The starting design was an antibody Fv set against a DUF3263 domain-containing protein, with its heavy-chain loops lying across the target's helices and an adjoining loop.

Target: MAELTERDRAVLELEGRGWRTAGAKEQAIRQELGISATRYYQLLNALLDRAEALAHAPVLVNRLRRVRQQRREAR

Starting design: VH: QVQLVQSGAEVKKPGASVKVSCKAFGYTSDFFAAHWVRQAPGQGLEWVGWISMVEDDSRYAQKFQGRVTMTRDTSISTAYMELSRLRSDDTAVYYCARIDVANHSGFSSWGQGTMVTVSS VL: DIQMTQSPSSVSASVGDRVTIACQASQYISKNLNWYQQRPGKAPQLLIYAASNLLSGVPSRFSGSGSGTDFTLTINSLQPEDFATYYCQQTGSTPWTFGGGTKLEIK

Modelled complex:
């Protein structure tokens, strides 16, 4: 039953911003979080399964869960 | 939150190098990247570059490319900026800064600044 | 790189006045704009992030507005401690860049 880390919260915050391009987002990920885009998305995907992430950012997490579920169902 | 403490003022001659340190205290688990910003006397703020405290990655503003090197020691939560081939227009206060993720996007924590004076 | 143009470069005002400071980005940055206050001899301090969100502990007389390319910092009922230089900063595209600053002098 682990609380969200500061990095977990930062991932959710960064994901919730509007981004004009994928490149701009990837640069912000590196400069703000110090990690690669690949590592970022691994962390984000794991966060979507956690109740603590839903409690922290309910609108974002619910939206991202729906997108992930739709992609799984469209196969 | 995190508090950033920088090394003391430096006086250097043209052509020398200077290495400035920035040590984080407090909740250092959110010290993901160190940014360096300088301010010449009476002038505005100028971004120098950043270094990851998590991965082996850094990037410098184009005007400093080839003269600046940023390193870190994660075991003591310290970032370093070294500027070589100093010239008089490098005289400035050099700040380290980080983003507090609870307040996101802005530089919410700054070091006290390190005055680097380059004079002949 | 995105250029940030601040105006005016300086302003002289009295305690109790309302002051506005403008910042214009050379490209669309949505709401990715921060405002900093720098008192003489001190490091800059974040006041406002994402164009309009006051950092905890910042007095409510400060407000920010704008989106896209045009942004404004407003100080209502100016206080003596507000004597400082103010900078905007864009975070919409790397490298993150600062405006040239606005020096606020209190008569």

Binder residues carry H: or L: for the heavy or light chain, target residues have no prefix, and numbering is sequential along each chain. The structures and binding effects described here, however plausible, were computed rather than measured.

In CDR-H1, H:Phe32 rested against Glu6, Arg7 and Leu33, while H:His35 hydrogen-bonded to the Gln31 backbone. CDR-H2 followed the stretch from Arg30 to Ser36, and CDR-H3 met Ala10, Glu13 and Glu32. The light chain touched Arg20 through L:Tyr28. Each round altered the best design so far, called the parent.

## Round 1: H:Phe32→Glu

With H:Phe32→Glu in place, the Fv was predicted to bind worse, and the parent stayed. The variant could not be placed reliably on the target. Plausibly, a carboxylate was a poor substitute for a ring lying between nonpolar Leu33 and acidic Glu6.

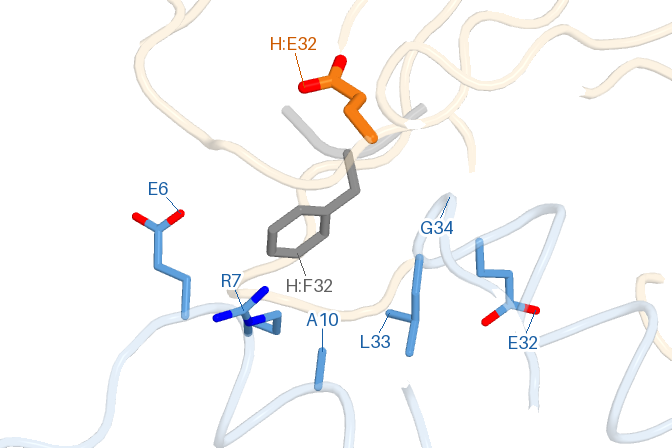
H:Phe32→Glu near Glu6, Arg7 and Leu33, with the old side chain gray, the new one orange and target residues blue. The close-ups each come from a single predicted structure, whose polar contacts are dashed; the text follows the consensus of the predictions, so the two can differ.

## Round 2: H:Phe32→Met

Against the target, H:Phe32→Met made for a better predicted binder, which became the parent. Methionine kept the Leu33 contact but not those with Glu6 and Arg7, while H:Val101 gained Glu13 and Leu14. A flexible, still nonpolar side chain may have let CDR-H3 settle closer.

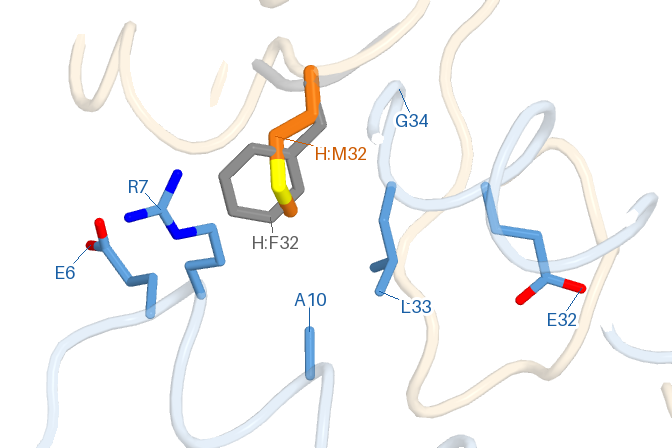
H:Phe32→Met beside Glu6, Arg7 and Leu33.

## Round 3: H:His104→Asn

The expected effect of H:His104→Asn was weaker binding, and it was dropped. In this parent the histidine lay against Arg17, which the smaller asparagine only grazed. H:Ser105 lost its hydrogen bond to Glu32 and H:Val101 left Glu13. Gains elsewhere included a salt bridge from H:Glu55 to Arg39, but H:Asp100 also neared the like-charged Glu6.

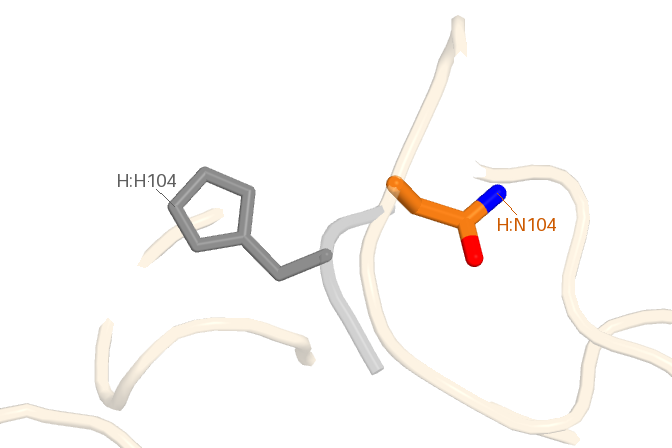
H:His104→Asn, with the old binder laid onto the new pose.

## Round 4: H:His104→Glu

H:His104→Glu sharply decreased the computed affinity and was discarded. Although glutamate might have paired with Arg17, no dependable pose emerged. Taken with the asparagine result, this suggested that the flat histidine ring suited Arg17 better than an amide or acid did.

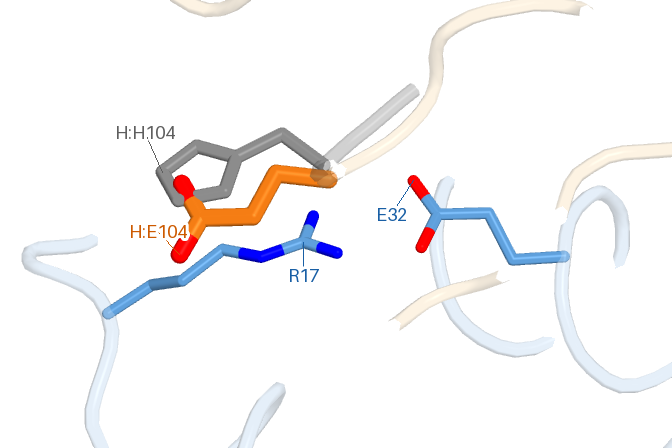
H:His104→Glu with Arg17 and Glu32.

## Round 5: H:Asp57→Gln and H:Ala102→Leu

What H:Asp57→Gln and H:Ala102→Leu did together was greatly reduce predicted binding, so neither was kept. In the parent, the aspartate had only brushed Arg30, and the alanine Glu13. Lost charge or added bulk could have been responsible, but the variant had no trustworthy pose and neither replacement was tried alone.

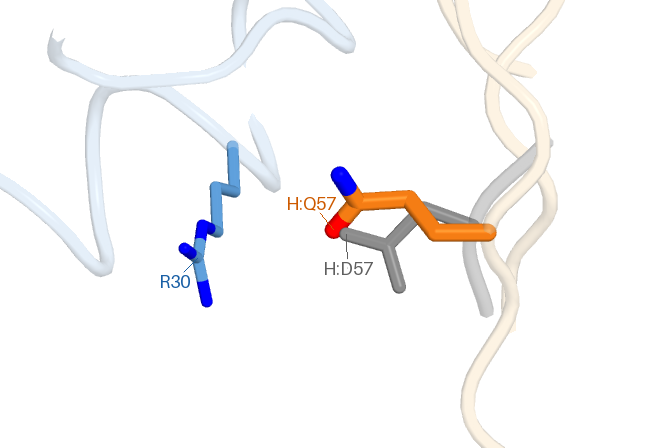
H:Asp57→Gln beside Arg30.

## Round 6: H:Val54→Gln

In the H:Val54→Gln variant, the modelled interaction was strengthened, and this became the parent. Valine had simply leaned on Ile35. Glutamine preserved that contact and added hydrogen bonds to Arg7 and the Leu33 backbone, its longer, amide-tipped side chain apparently using polar partners unavailable to valine.

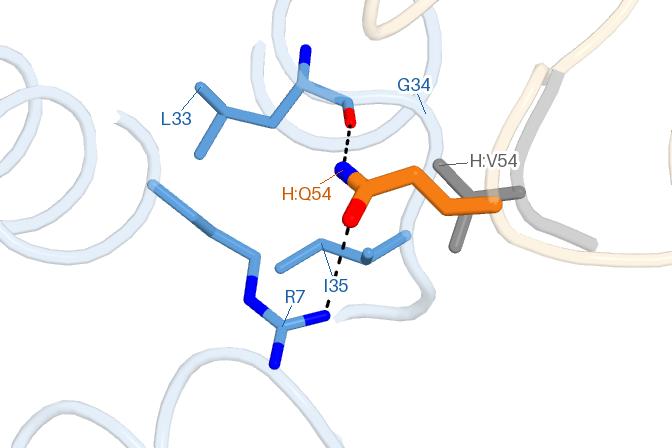
H:Val54→Gln among Arg7, Leu33, Gly34 and Ile35.

## Round 7: H:Met32→Phe

With H:Met32→Phe restoring the original residue, the Fv was predicted to bind better, and the reversion was carried forward. Methionine had by now been touching Glu6, Arg7, Ala10 and Leu33. The ring held all but Glu6, and H:Gln54 gained contact with Gly34. Since this reversed round 2, the preference here seemed to depend on H:Gln54, which also bordered Leu33.

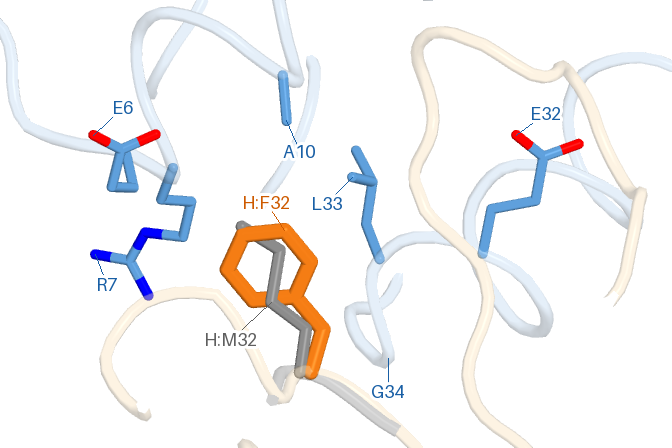
H:Met32→Phe with Glu6, Arg7, Ala10 and Leu33.

## Round 8: H:Ser105→Gly

H:Ser105→Gly made for an essentially unchanged binder in the prediction, so the parent stayed. The serine's hydrogen bond to Glu32 disappeared, leaving glycine in only faint contact with Glu32 and Arg17. New packing of H:Phe32 against Glu6, H:Ala102 against Glu13 and L:Thr94 against Gln31 may have offset the loss.

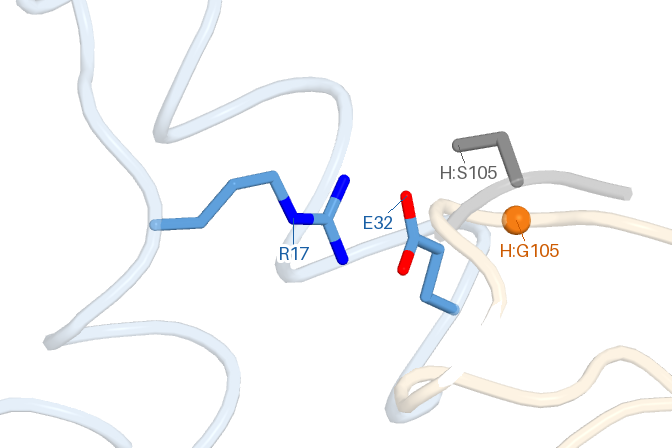
H:Ser105→Gly near Arg17 and Glu32.

## Round 9: H:Glu55→Trp

The expected effect of H:Glu55→Trp was much weaker binding, and glutamate was retained. It had lain along Ile35 and hydrogen-bonded to the Ser36 backbone. Tryptophan spread over Arg30, Ile35 and Ser36 without that bond, suggesting that broader contact could not replace a well-placed polar group.

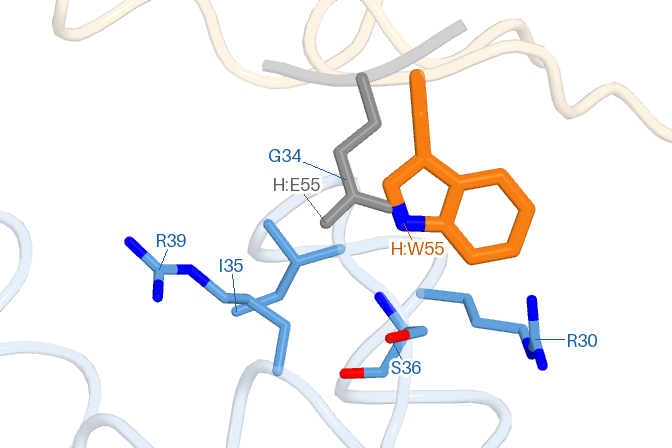
H:Glu55→Trp with Arg30, Ile35, Ser36 and Arg39.

## Round 10: H:Asp100→Asn

H:Asp100→Asn did not appreciably alter the computed affinity and was not adopted. Neither residue engaged the target steadily, which probably explained why removing the charge mattered little. H:Gln54 slipped off Gly34 at no evident cost.

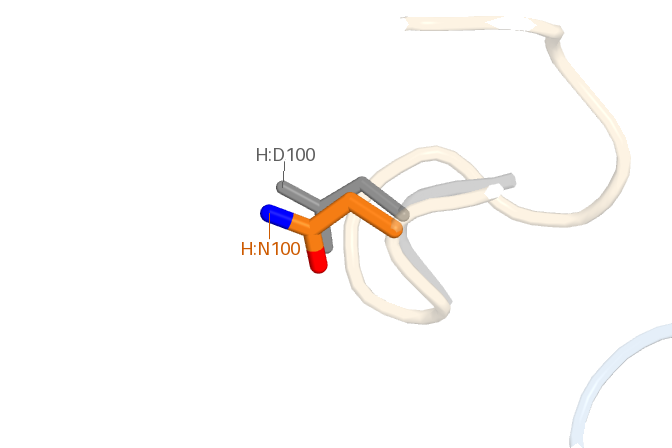
H:Asp100→Asn, with no target residue close enough to draw.

## Round 11: H:Ala102→Ser

What H:Ala102→Ser did was leave predicted binding about as it was, and the parent stood. Serine, like alanine, merely skimmed Glu13, and its hydroxyl found no partner on the target. H:Phe32 picked up Glu6, while H:Gln54 lost Gly34.

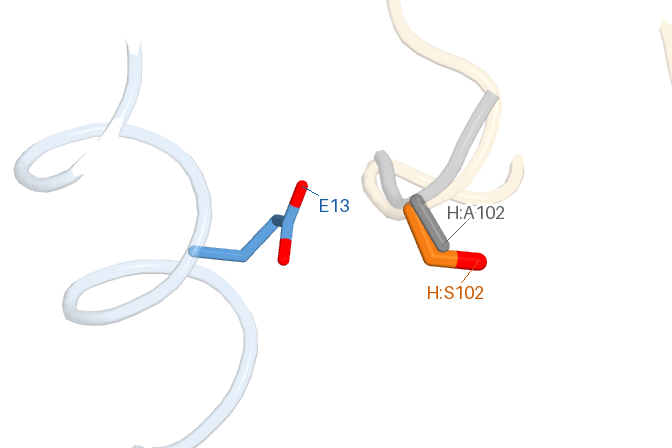
H:Ala102→Ser beside Glu13.

## Round 12: H:Ser105→Gly and L:Gly92→Asp

In the variant combining H:Ser105→Gly and L:Gly92→Asp, the modelled interaction was strengthened, and both passed into the parent. L:Gly92 had made no lasting contact, whereas the aspartate formed a salt bridge with Arg20, against which L:Tyr28 also settled. H:Gly105 replaced the serine's bond to Glu32 with one from its own backbone. H:Phe32 also gained Glu6, and H:Ala102 closed on Glu13.

Because the glycine alone had been neutral in round 8, the new charge pair was the likelier source of the gain, though the replacements may have cooperated.

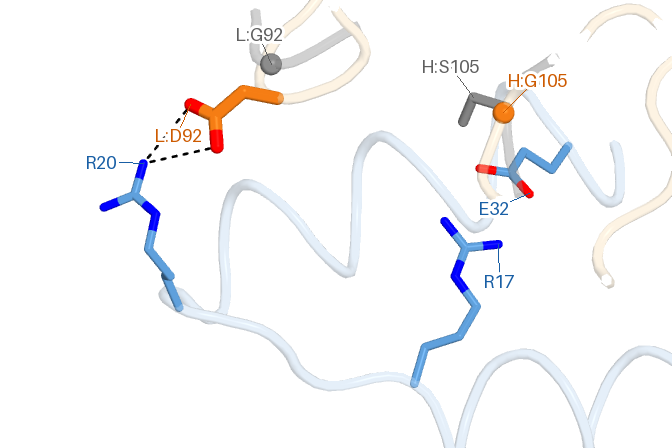
H:Ser105→Gly and L:Gly92→Asp with Arg17, Arg20 and Glu32.

## Round 13: H:Phe32→Met and H:Gly105→Arg

With H:Phe32→Met and H:Gly105→Arg in place, the Fv was predicted to bind far worse, and both were dropped. Methionine lost the ring's contact with Ala10. Arginine gave up the backbone bond to Glu32 and pressed against Arg17, while H:Val101 left Glu13 and Leu14. Repulsion between the arginines was a plausible cause, but methionine had also been the poorer choice in round 7.

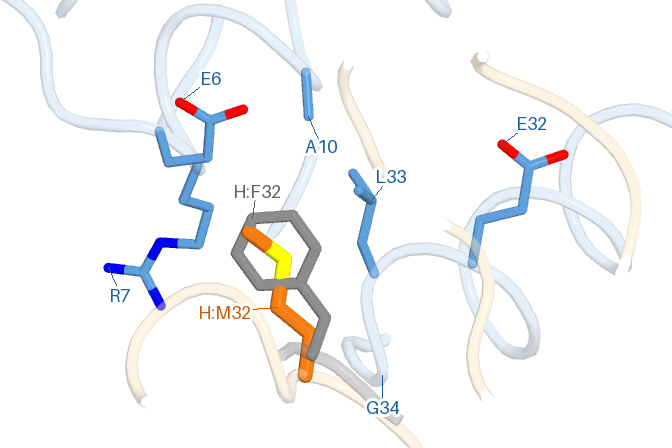
H:Phe32→Met near Glu6, Arg7, Ala10 and Leu33.

## Round 14: H:Glu55→Thr

H:Glu55→Thr made for a far worse predicted binder and was set aside. In this parent, glutamate formed a salt bridge with Arg39 in addition to its Ile35 contact and Ser36 backbone bond. Threonine, short and uncharged, lost all of these and scarcely reached Gly34.

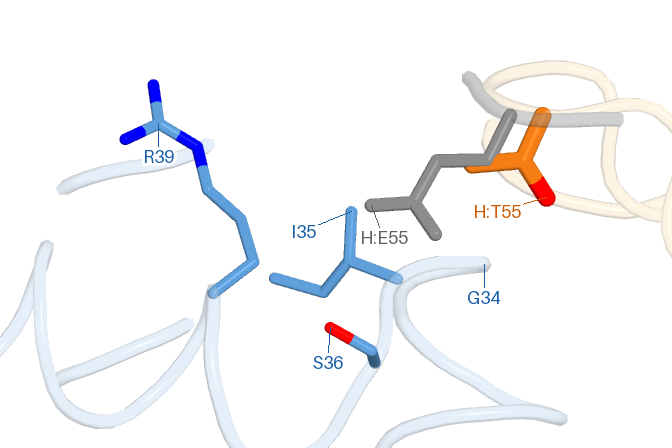
H:Glu55→Thr with Gly34, Ile35, Ser36 and Arg39.

## Round 15: H:Glu55→Leu

The expected effect of H:Glu55→Leu was much weaker binding, so the parent remained. Leucine lay against Gly34, Ile35 and Ser36 but could supply neither the hydrogen bond nor the salt bridge. Other contacts loosened too, including the bond from H:Gly105 to Glu32. Aromatic, small polar and aliphatic replacements had all fared badly, pointing to a need for the carboxylate.

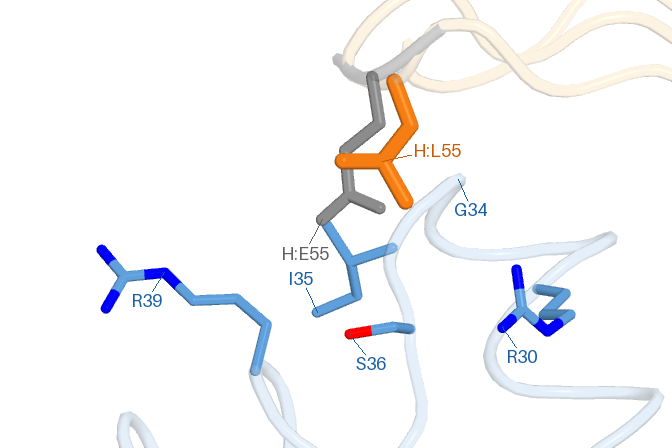
H:Glu55→Leu beside Gly34, Ile35, Ser36 and Arg39.

## Round 16: H:Ala102→Arg

H:Ala102→Arg scarcely altered the computed affinity and was not kept. Arginine rested on Glu13 as alanine had, forming no salt bridge despite the opposite charges, and H:Gln54 lost Gly34. The position appeared to tolerate a long side chain without rewarding it.

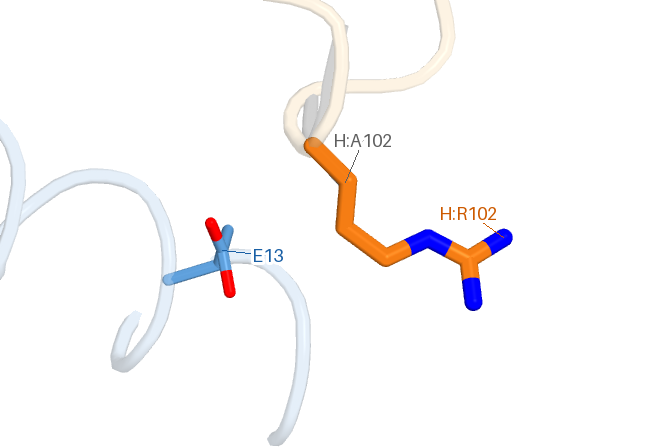
H:Ala102→Arg next to Glu13.

## Round 17: H:Arg59→Phe

What H:Arg59→Phe did was leave predicted binding much the same, and arginine stayed. Neither side chain held a stable contact with the target, so the change in chemistry probably had little to act on. A hydrogen bond appeared between L:Thr94 and Gln31 without clear benefit.

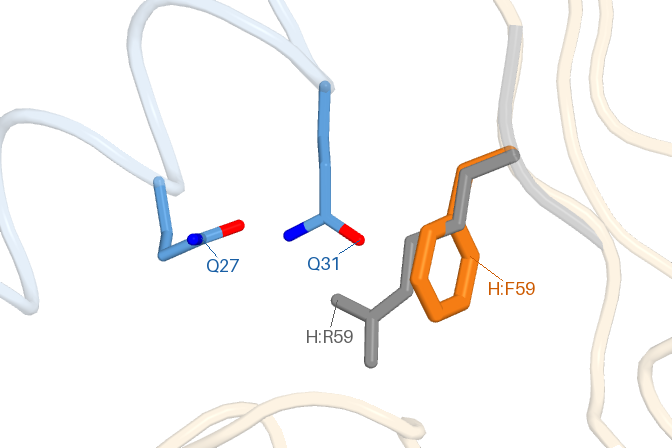
H:Arg59→Phe with Gln27 and Gln31.

## Round 18: H:His35→Thr

In the H:His35→Thr variant, the modelled interaction was roughly preserved, and the parent was retained. Threonine lost the histidine's packing and hydrogen bond at Gln31, but H:Trp50 took up a bond to the same residue's backbone, perhaps compensating. H:Val101 traded Leu14 for Glu32, H:Ala102 left Glu13, and L:Tyr28 left Arg20.

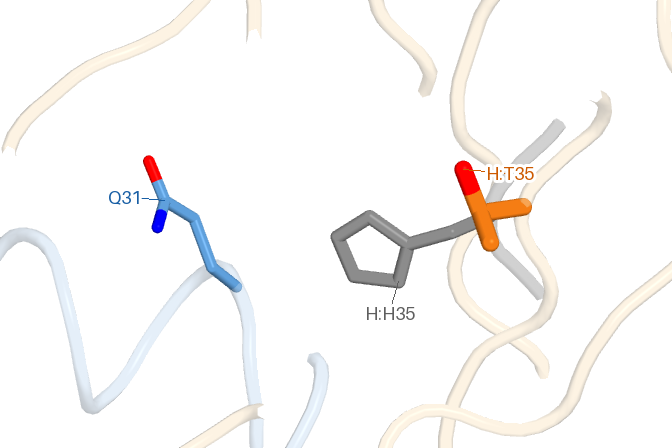
H:His35→Thr beside Gln31.

## The resulting design

The best design was that of round 12, carrying H:Val54→Gln, H:Ser105→Gly and L:Gly92→Asp. Its interface was modelled with confidence, and it was predicted to bind far better than the start.

Final design: VH: QVQLVQSGAEVKKPGASVKVSCKAFGYTSDFFAAHWVRQAPGQGLEWVGWISMQEDDSRYAQKFQGRVTMTRDTSISTAYMELSRLRSDDTAVYYCARIDVANHGGFSSWGQGTMVTVSS VL: DIQMTQSPSSVSASVGDRVTIACQASQYISKNLNWYQQRPGKAPQLLIYAASNLLSGVPSRFSGSGSGTDFTLTINSLQPEDFATYYCQQTDSTPWTFGGGTKLEIK

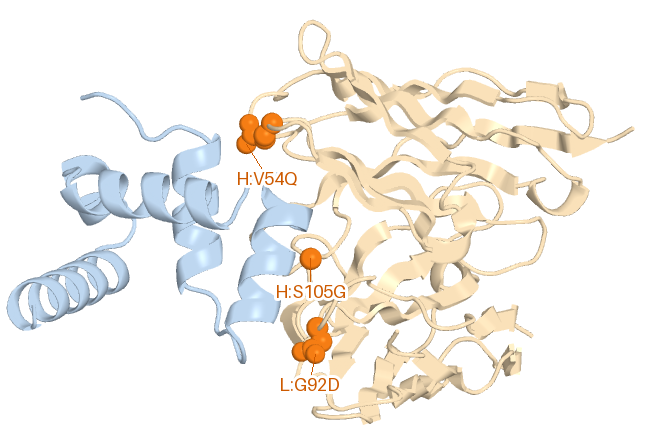
The final complex, with the target pale blue, the binder pale orange and side chains that differ from the start as orange spheres.

## What the target asked of a binder

The predictions favored polar side chains long enough to reach the target's backbone from Leu33 to Ser36: H:Gln54 for Leu33 and, above all, H:Glu55 for Ser36 and the charge of Arg39. Acids also met arginines at L:Asp92 (Arg20) and H:Asp57 (Arg30), though neither position was tested alone. The patch around Ala10 and Leu33 suited a nonpolar residue, with H:Phe32 preferred once H:Gln54 was present. Near Arg17 and Glu32, the predictions favored the ring of H:His104 and a small neighbor such as H:Gly105. H:Trp50 and H:Val101 supplied further packing but were never varied.

The changes to avoid, by the same predictions, were removing the H:Glu55 carboxylate, putting glutamate in place of H:Phe32 or H:His104, shrinking that histidine to asparagine, and probably bringing positive charge up to Arg17. Single replacements of H:His35, H:Arg59, H:Asp100 and H:Ala102 made little predicted difference.